The binder, a nanobody, covers a surface of holo-[acyl-carrier-protein] synthase where helices rich in arginine and aromatic residues lie beside a loop.

Target sequence: MIVGFGIDIMSTERIKKAIDRFGDRFIKRIYTSREIELVSRRKNQYEVYAAYWAVKEATMKALGTGNRMGVYFKDIEILHEKSGKPYLRLYNWSKKHADKLGVKNVAVSMSHLEDIVVGSVIFED

Starting nanobody, numbered sequentially rather than by an antibody scheme: QLQLVESGGGLVQAGGSMRLSCAASRNIDNFALGWHRQAPGKQRELVAKIFFPLPYYADSVKGRFTISRDNTKNTVYLQMNSLKVEDTAVYYCAAQEFFGQTEYWGQGTQVTVSS

Predicted complex (target, then binder):
């Protein structure tokens, strides 16, 4: 049974401006060390950072954080299988709340068109 | 500890504008800041938040509300334009450290939009 669903969109240009202006102050507040390392190896770094932001926001929506501040960006980590397929690792409150929802499976998808990236997350028990 | 105090609420006619302020008891550089609201009989909902430096808005307020911050005054603002009767609620200022789990909440300020 689906117990959570979230979708979010992000502008690659908005992420680029934030990174160009604030650098590591922005990046290290949002992304994990493993995410930063992975992105450092990609051609389209701003697009990947924007996609990870969208997935993190989609995850917060899927957990139902609308009545909270929802600052769980580093507690939601995007990783990739050898195939390139994305998956999530959750920590702290996000992990505890996913466990309360009975989450056993997570589907993650990302896509882009021009400046816009989309991220989606489905939690299944 | 962080204390948050909202001000600027009151009565306003539909179509009007209002600016809410939230004063923080100390430096807010390491905090995400936001505004939530709770209408009678409804659950509290996110209105706007700002994760250094990116703002995020609920769909119901996009294009009408603007969140901003003044770090020199340790203050966060919500500019509300084109107000509708359904915007009537108690508005709460909220904060969370980027690396912390604790949320800090103000006591709220009433906004009433009359037709």
């Amino acid at each position: 049974m689906i117990v959570g669903f979230g979708i979010d969109i992000m502008s690659t240009e908005r992420i680029k401006k934030a990174i160009d202006r604030f650098g590591d102050r922005f990046i290290k507040r949002i992304y994990t060390s493993r995410e930063i390392e992975l992105v450092s190896r990609r051609k389209n770094q701003y697009e990947v950072y924007a996609a990870y932001w969208a997935v993190k926001e989609a995850t917060m929506k899927a957990l139902g954080t609308g009545n909270r501040m929802g600052v769980y960006f580093k507690d939601i980590e995007i990783l990739h299988e050898k195939s390139g397929k994305p998956y999530l690792r959750l920590y702290n409150w996000s992990k505890k709340h996913a466990d309360k929802l009975g989450v056993k499976n997570v589907a993650v998808s990302m896509s882009h068109l021009e400046d816009i990236v989309v991220g989606s997350v489905i939690f299944e028990d | 500890q962080l204390q948050l105090v909202e001000s600027g609420g009151g009565l306003v006619q539909a179509g009007g504008s209002m600016r809410l302020s939230c004063a923080a008891s100390r430096n807010i550089d390491n905090f995400a800041l936001g505004w939530h609201r709770q209408a009678p009989g409804k659950q509290r909902e996110l209105v706007a938040k700002i994760f250094f430096p990116l703002p995020y808005y609920a769909d119901s307020v996009k294009g009408r509300f603007t969140i901003s911050r003044d770090n020199t005054k340790n203050t966060v603002y919500l500019q509300m334009n084109s107000l509708k009767v359904e915007d009537t609620a108690v508005y709460y200022c909220a904060a969370q450290e980027f690396f912390g789990q604790t949320e800090y909440w103000g006591q709220g300020t009433q906004v009433t939009v009359s037709s």

The binder's CDR2 loop meets the target's aromatic patch of Phe22, Phe26, Trp53 and Phe73, while CDR3 and the framework hold the target loop around Arg68, Met69 and Val71. Nothing here is measured: the structures are predicted, and each effect comes from comparing their computed interfaces. Every candidate is built on the best design so far, the incumbent, and judged against it.

## Candidate 1

Lys49Leu with Gln96Ser scores far below the starting design. The replacements remove binder Lys49's salt bridge to target Glu57 and shorten Gln96, which lies against target Met69 and Val71 and hydrogen bonds to the Val71 backbone. The candidate cannot be placed reliably, so its new contacts are unknown.

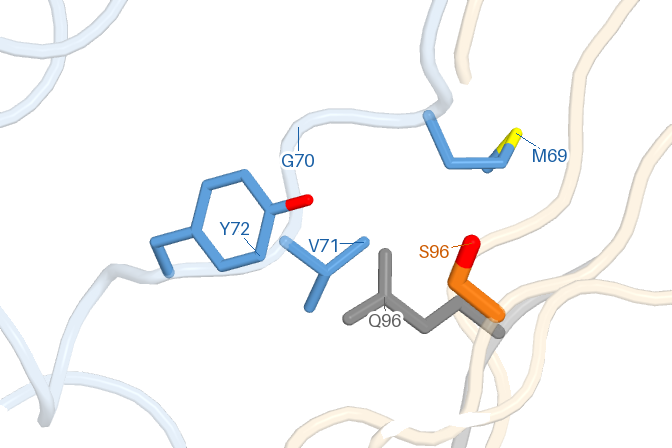
Gln96Ser overlaid on the earlier pose, with the old side chain gray, the new one orange and target Met69 to Tyr72 blue. The close-ups each come from a single predicted structure, whose polar contacts are dashed; the text goes by what most predictions agree on, which may be fewer bonds.

## Candidate 2

Together, Tyr56Arg, Gln96Phe and Glu103Val are predicted to weaken binding greatly. Binder Tyr56 only grazes the target, but Gln96 and Glu103 both hydrogen bond to its loop backbone, and Glu103 pairs with its Arg68. Phenylalanine and valine side chains cannot make such bonds, a plausible cause, although again no trustworthy pose emerges.

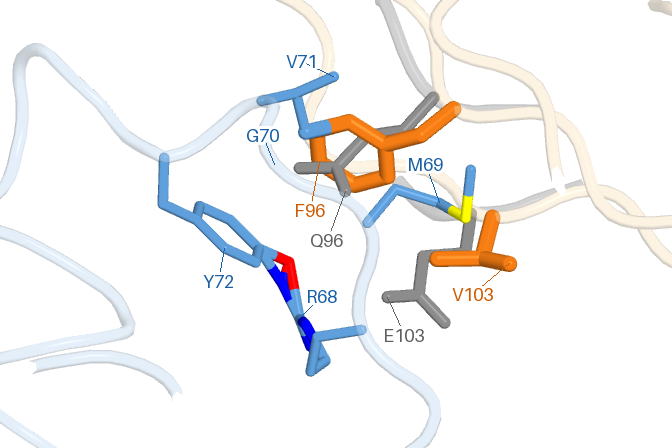
Gln96Phe and Glu103Val beside target Arg68 to Tyr72.

## Candidate 3

Phe51Val with Phe99Arg scores above the starting design and becomes the incumbent. The smaller Val51 still touches target Trp53 and Phe73, while Arg99 gives up the phenylalanine's contacts with target Arg29 and Lys74. Binder Tyr56 and Phe98 gain packing, and Phe52 loses some. Less bulk may let the loops settle differently, but neither replacement can be credited alone.

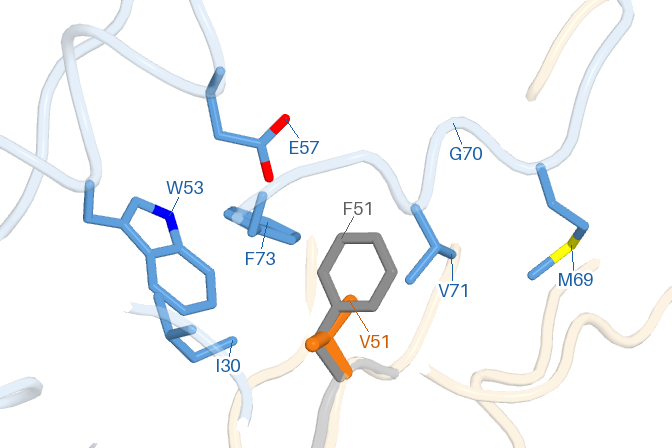
Phe51Val among target Trp53, Val71 and Phe73.

## Candidate 4

Glu103Ile is expected to reduce affinity. The glutamate forms a salt bridge with target Arg68 and a hydrogen bond to the Met69 backbone, whereas isoleucine merely brushes Arg68. Binder His36 also loses its bond to the Arg68 backbone, suggesting that one polar side chain helps position its neighbors.

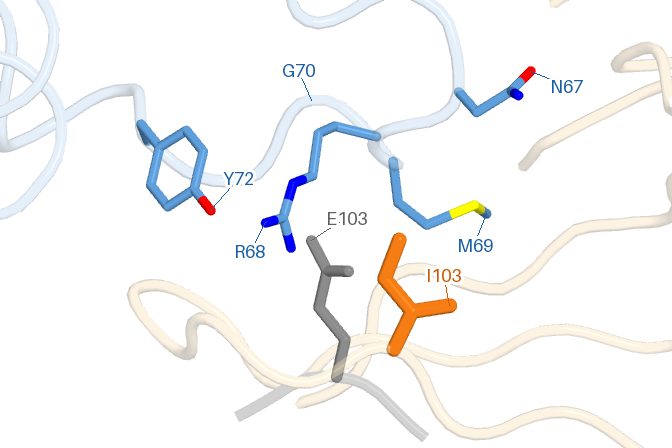
Glu103Ile next to target Arg68 and Met69.

## Candidate 5

With Pro53Asp, the modelled interaction gets much stronger, and the replacement is kept. Proline rests against target Ala18, Phe22 and Phe26; aspartate retains Phe22 and adds a salt bridge to Arg21. Binder Phe52 also regains target Arg25 and Phe26. An acid probably suits this spot because the aromatic patch has a positively charged rim.

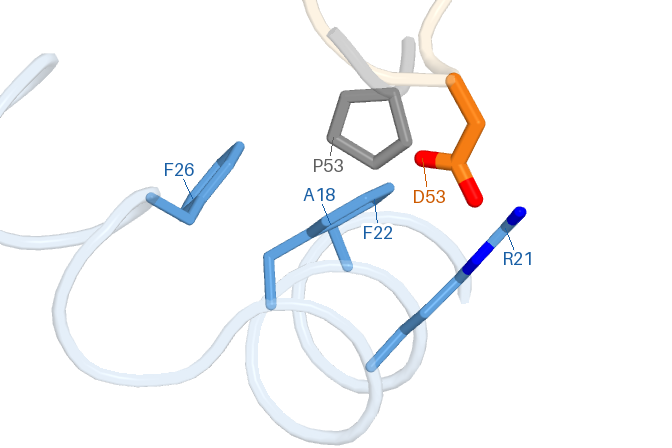
Pro53Asp with target Ala18, Arg21, Phe22 and Phe26.

## Candidate 6

The combination of Phe52Met, Gln101Lys and Glu103Met scores far below the incumbent. Met52 loses the ring's contacts with target Arg25 and Ile30. Lys101 finds no stable partner where glutamine hydrogen bonds to target Asp75, so a nearby opposite charge does not guarantee a salt bridge. Met103 drops the bond to the target's Met69 backbone. Any of these losses may contribute.

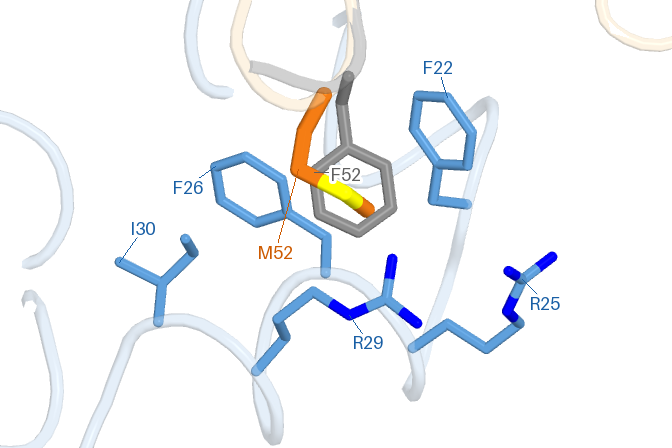
Phe52Met among target Phe22, Arg25, Phe26, Arg29 and Ile30.

## Candidate 7

Asn30Asp, Phe98Trp and Gly100Thr are jointly expected to enhance affinity, and all are carried forward. Where Asn30 hydrogen bonds to target Arg29, aspartate forms salt bridges with both Arg25 and Arg29. Trp98 leans on Arg29 as phenylalanine does, and position 100 still has no lasting contact. The added charge is the likeliest explanation, though it is not tested alone.

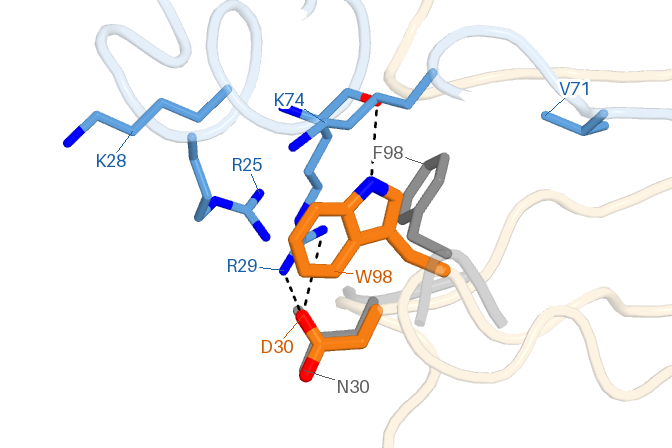
Phe98Trp and Asn30Asp near target Arg25 and Arg29.

## Candidate 8

Glu103Phe is predicted to weaken binding. The ring touches target Met69 but loses glutamate's hydrogen bond to that backbone and its packing against Arg68. Binder His36 and Arg44 lose their bonds to the same loop. Hydrophobic bulk seems a poor substitute for a hydrogen bond acceptor here.

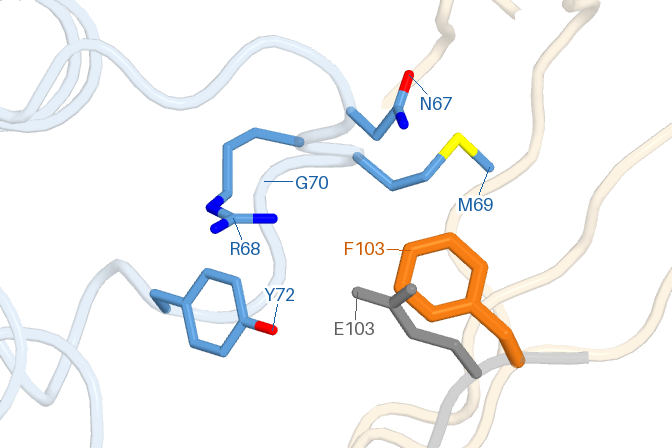
Glu103Phe alongside target Arg68 and Met69.

## Candidate 9

When Phe52Leu is paired with Ala95Asp, the modelled interaction gets much weaker. Leucine keeps target Phe22 and Phe26 but no longer reaches Arg25 or Arg29. Binder position 95 hardly meets target Met69 in either form. Lost aromatic packing may matter, as may a poorly accommodated charge at the base of CDR3.

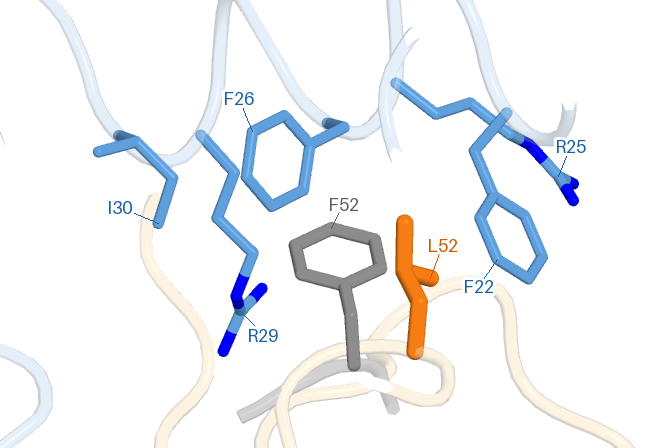
Phe52Leu with target Phe22, Arg25, Phe26 and Arg29.

## Candidate 10

Ala32Phe with Val51Tyr scores below the incumbent. Both positions keep their partners, while Phe32 adds target Ile30 and Tyr51 hydrogen bonds to target Glu57. Yet binder Asp30 loses its salt bridge to Arg25, and His36 its bond to the Arg68 backbone. The larger rings may gain local contacts by displacing more useful ones.

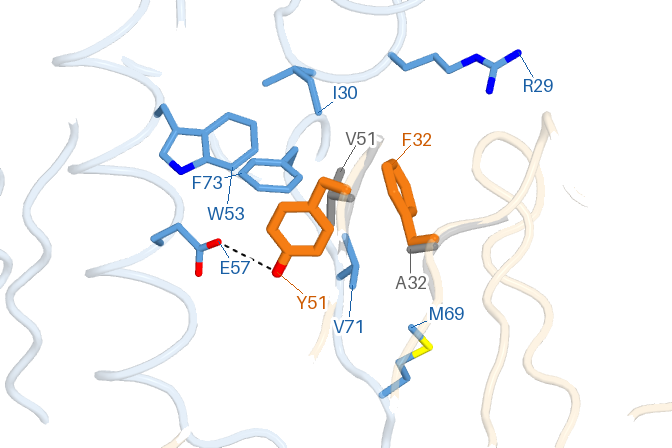
Val51Tyr and Ala32Phe among target Ile30, Trp53, Glu57 and Val71.

## Candidate 11

Leu33Thr and Val51Thr together are expected to reduce affinity. Position 33 stays marginal to the interface. Thr51 keeps target Trp53 and Phe73 but loses Val71, as does binder Ala32. Threonine resembles valine in size, so its hydroxyl may be unwelcome in this nonpolar site, though Thr33 could also disturb the nanobody itself.

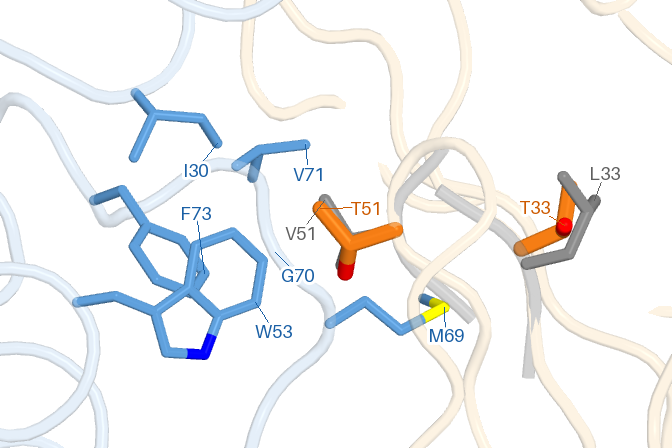
Val51Thr and Leu33Thr near target Trp53, Met69, Val71 and Phe73.

## Candidate 12

Glu103Met, now on its own, makes the modelled interaction weaker. Methionine preserves packing against target Arg68 and Met69 but cannot keep the hydrogen bond to the Met69 backbone, and binder His36 and Arg44 again lose theirs to the loop. Isoleucine, phenylalanine and methionine thus all point to glutamate's polar tip as the useful feature.

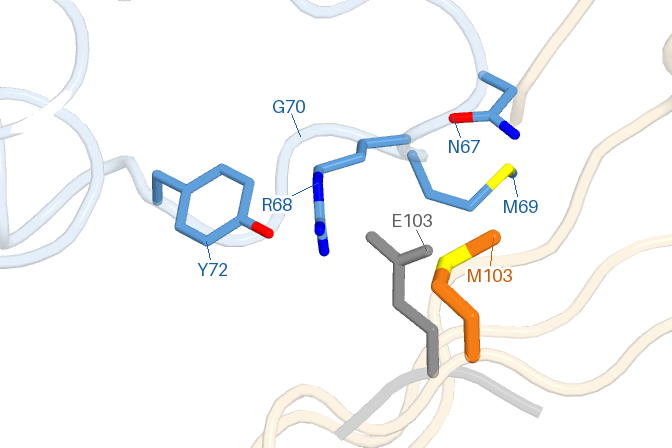
Glu103Met beside target Arg68 and Met69.

## Candidate 13

Tyr56Gln scores about level with the incumbent, which stays. Tyrosine's packing against target Lys61 gives way to a hydrogen bond with Asp8 and contact with Glu57, apparently an even trade.

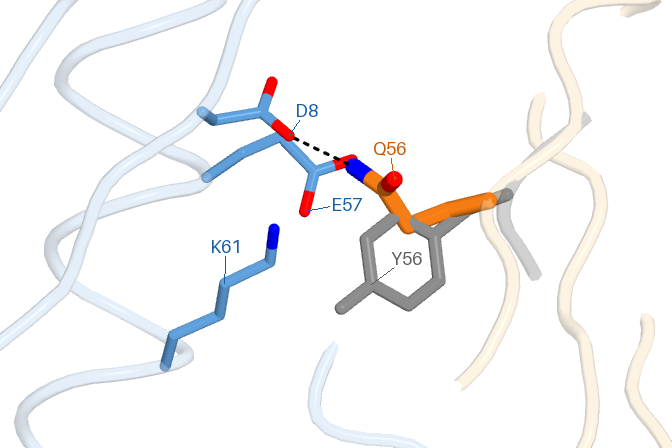
Tyr56Gln with target Asp8, Glu57 and Lys61.

## Candidate 14

Leu33Met leaves predicted binding essentially unchanged and is not adopted. Both hydrophobic side chains only skim target Met69, so the interface has little to gain or lose.

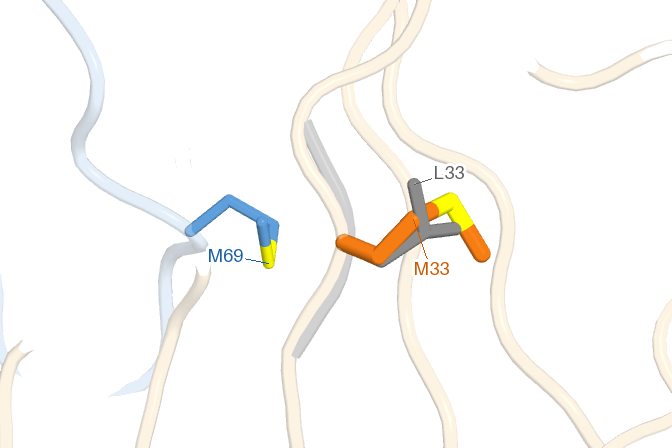
Leu33Met near target Met69.

## Candidate 15

Ala94Lys is predicted to weaken binding sharply. Lysine keeps alanine's contact with target Met69 and adds a hydrogen bond to Asn67. However, binder His36 and Arg44 lose their bonds to the loop backbone as other contacts form. A long, charged side chain probably forces a rearrangement where a methyl group fits.

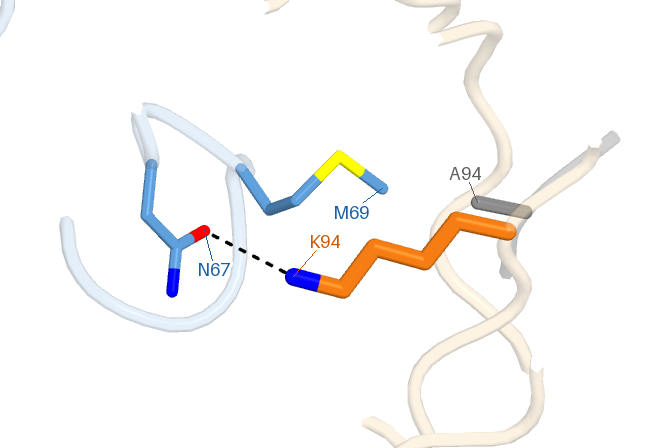
Ala94Lys next to target Asn67 and Met69.

## Candidate 16

With Leu54Ile, expected affinity stays about the same, and the incumbent is retained. Either isomer contacts target Arg14, Ala18, Phe26 and Trp53, suggesting that this site tolerates both branching patterns.

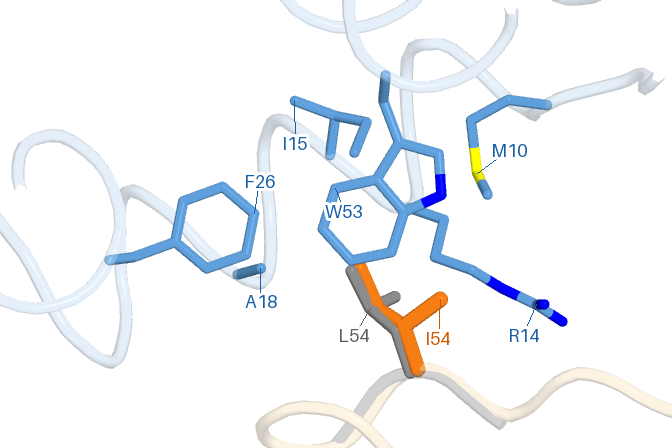
Leu54Ile among target Arg14, Ala18, Phe26 and Trp53.

## What the predictions favor

The best design carries Asn30Asp, Phe51Val, Pro53Asp, Phe98Trp, Phe99Arg and Gly100Thr, and scores far above the start with a confidently modelled interface.

Final sequence: QLQLVESGGGLVQAGGSMRLSCAASRNIDDFALGWHRQAPGKQRELVAKIVFDLPYYADSVKGRFTISRDNTKNTVYLQMNSLKVEDTAVYYCAAQEWRTQTEYWGQGTQVTVSS

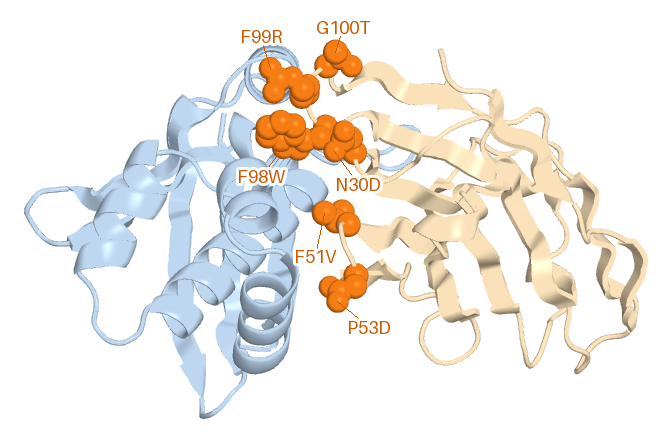
The final complex, with the target pale blue, the binder pale orange and side chains that differ from the start as orange spheres.

Along the target's helices, the predictions favor acids facing arginines: binder Asp53 at Arg21 and, less certainly, Asp30 at Arg25 and Arg29. Over the aromatic patch they favor nonpolar binder residues, with leucine or isoleucine at 54. A compact valine at 51 and an aromatic ring at 52 also appear preferable, though that evidence comes from combined replacements.

At the target loop, they favor hydrogen bonds to the backbone from binder Glu103, His36, Arg44 and probably Gln96, with small residues at 94 and perhaps 32. Binder Lys49 and Gln101, which meet target Glu57 and Asp75, seem worth keeping, while 33 accepts methionine and 56 glutamine. The changes to avoid are hydrophobic replacements at 103, lysine at 94, and added bulk that costs the binder its hydrogen bonds to the target loop.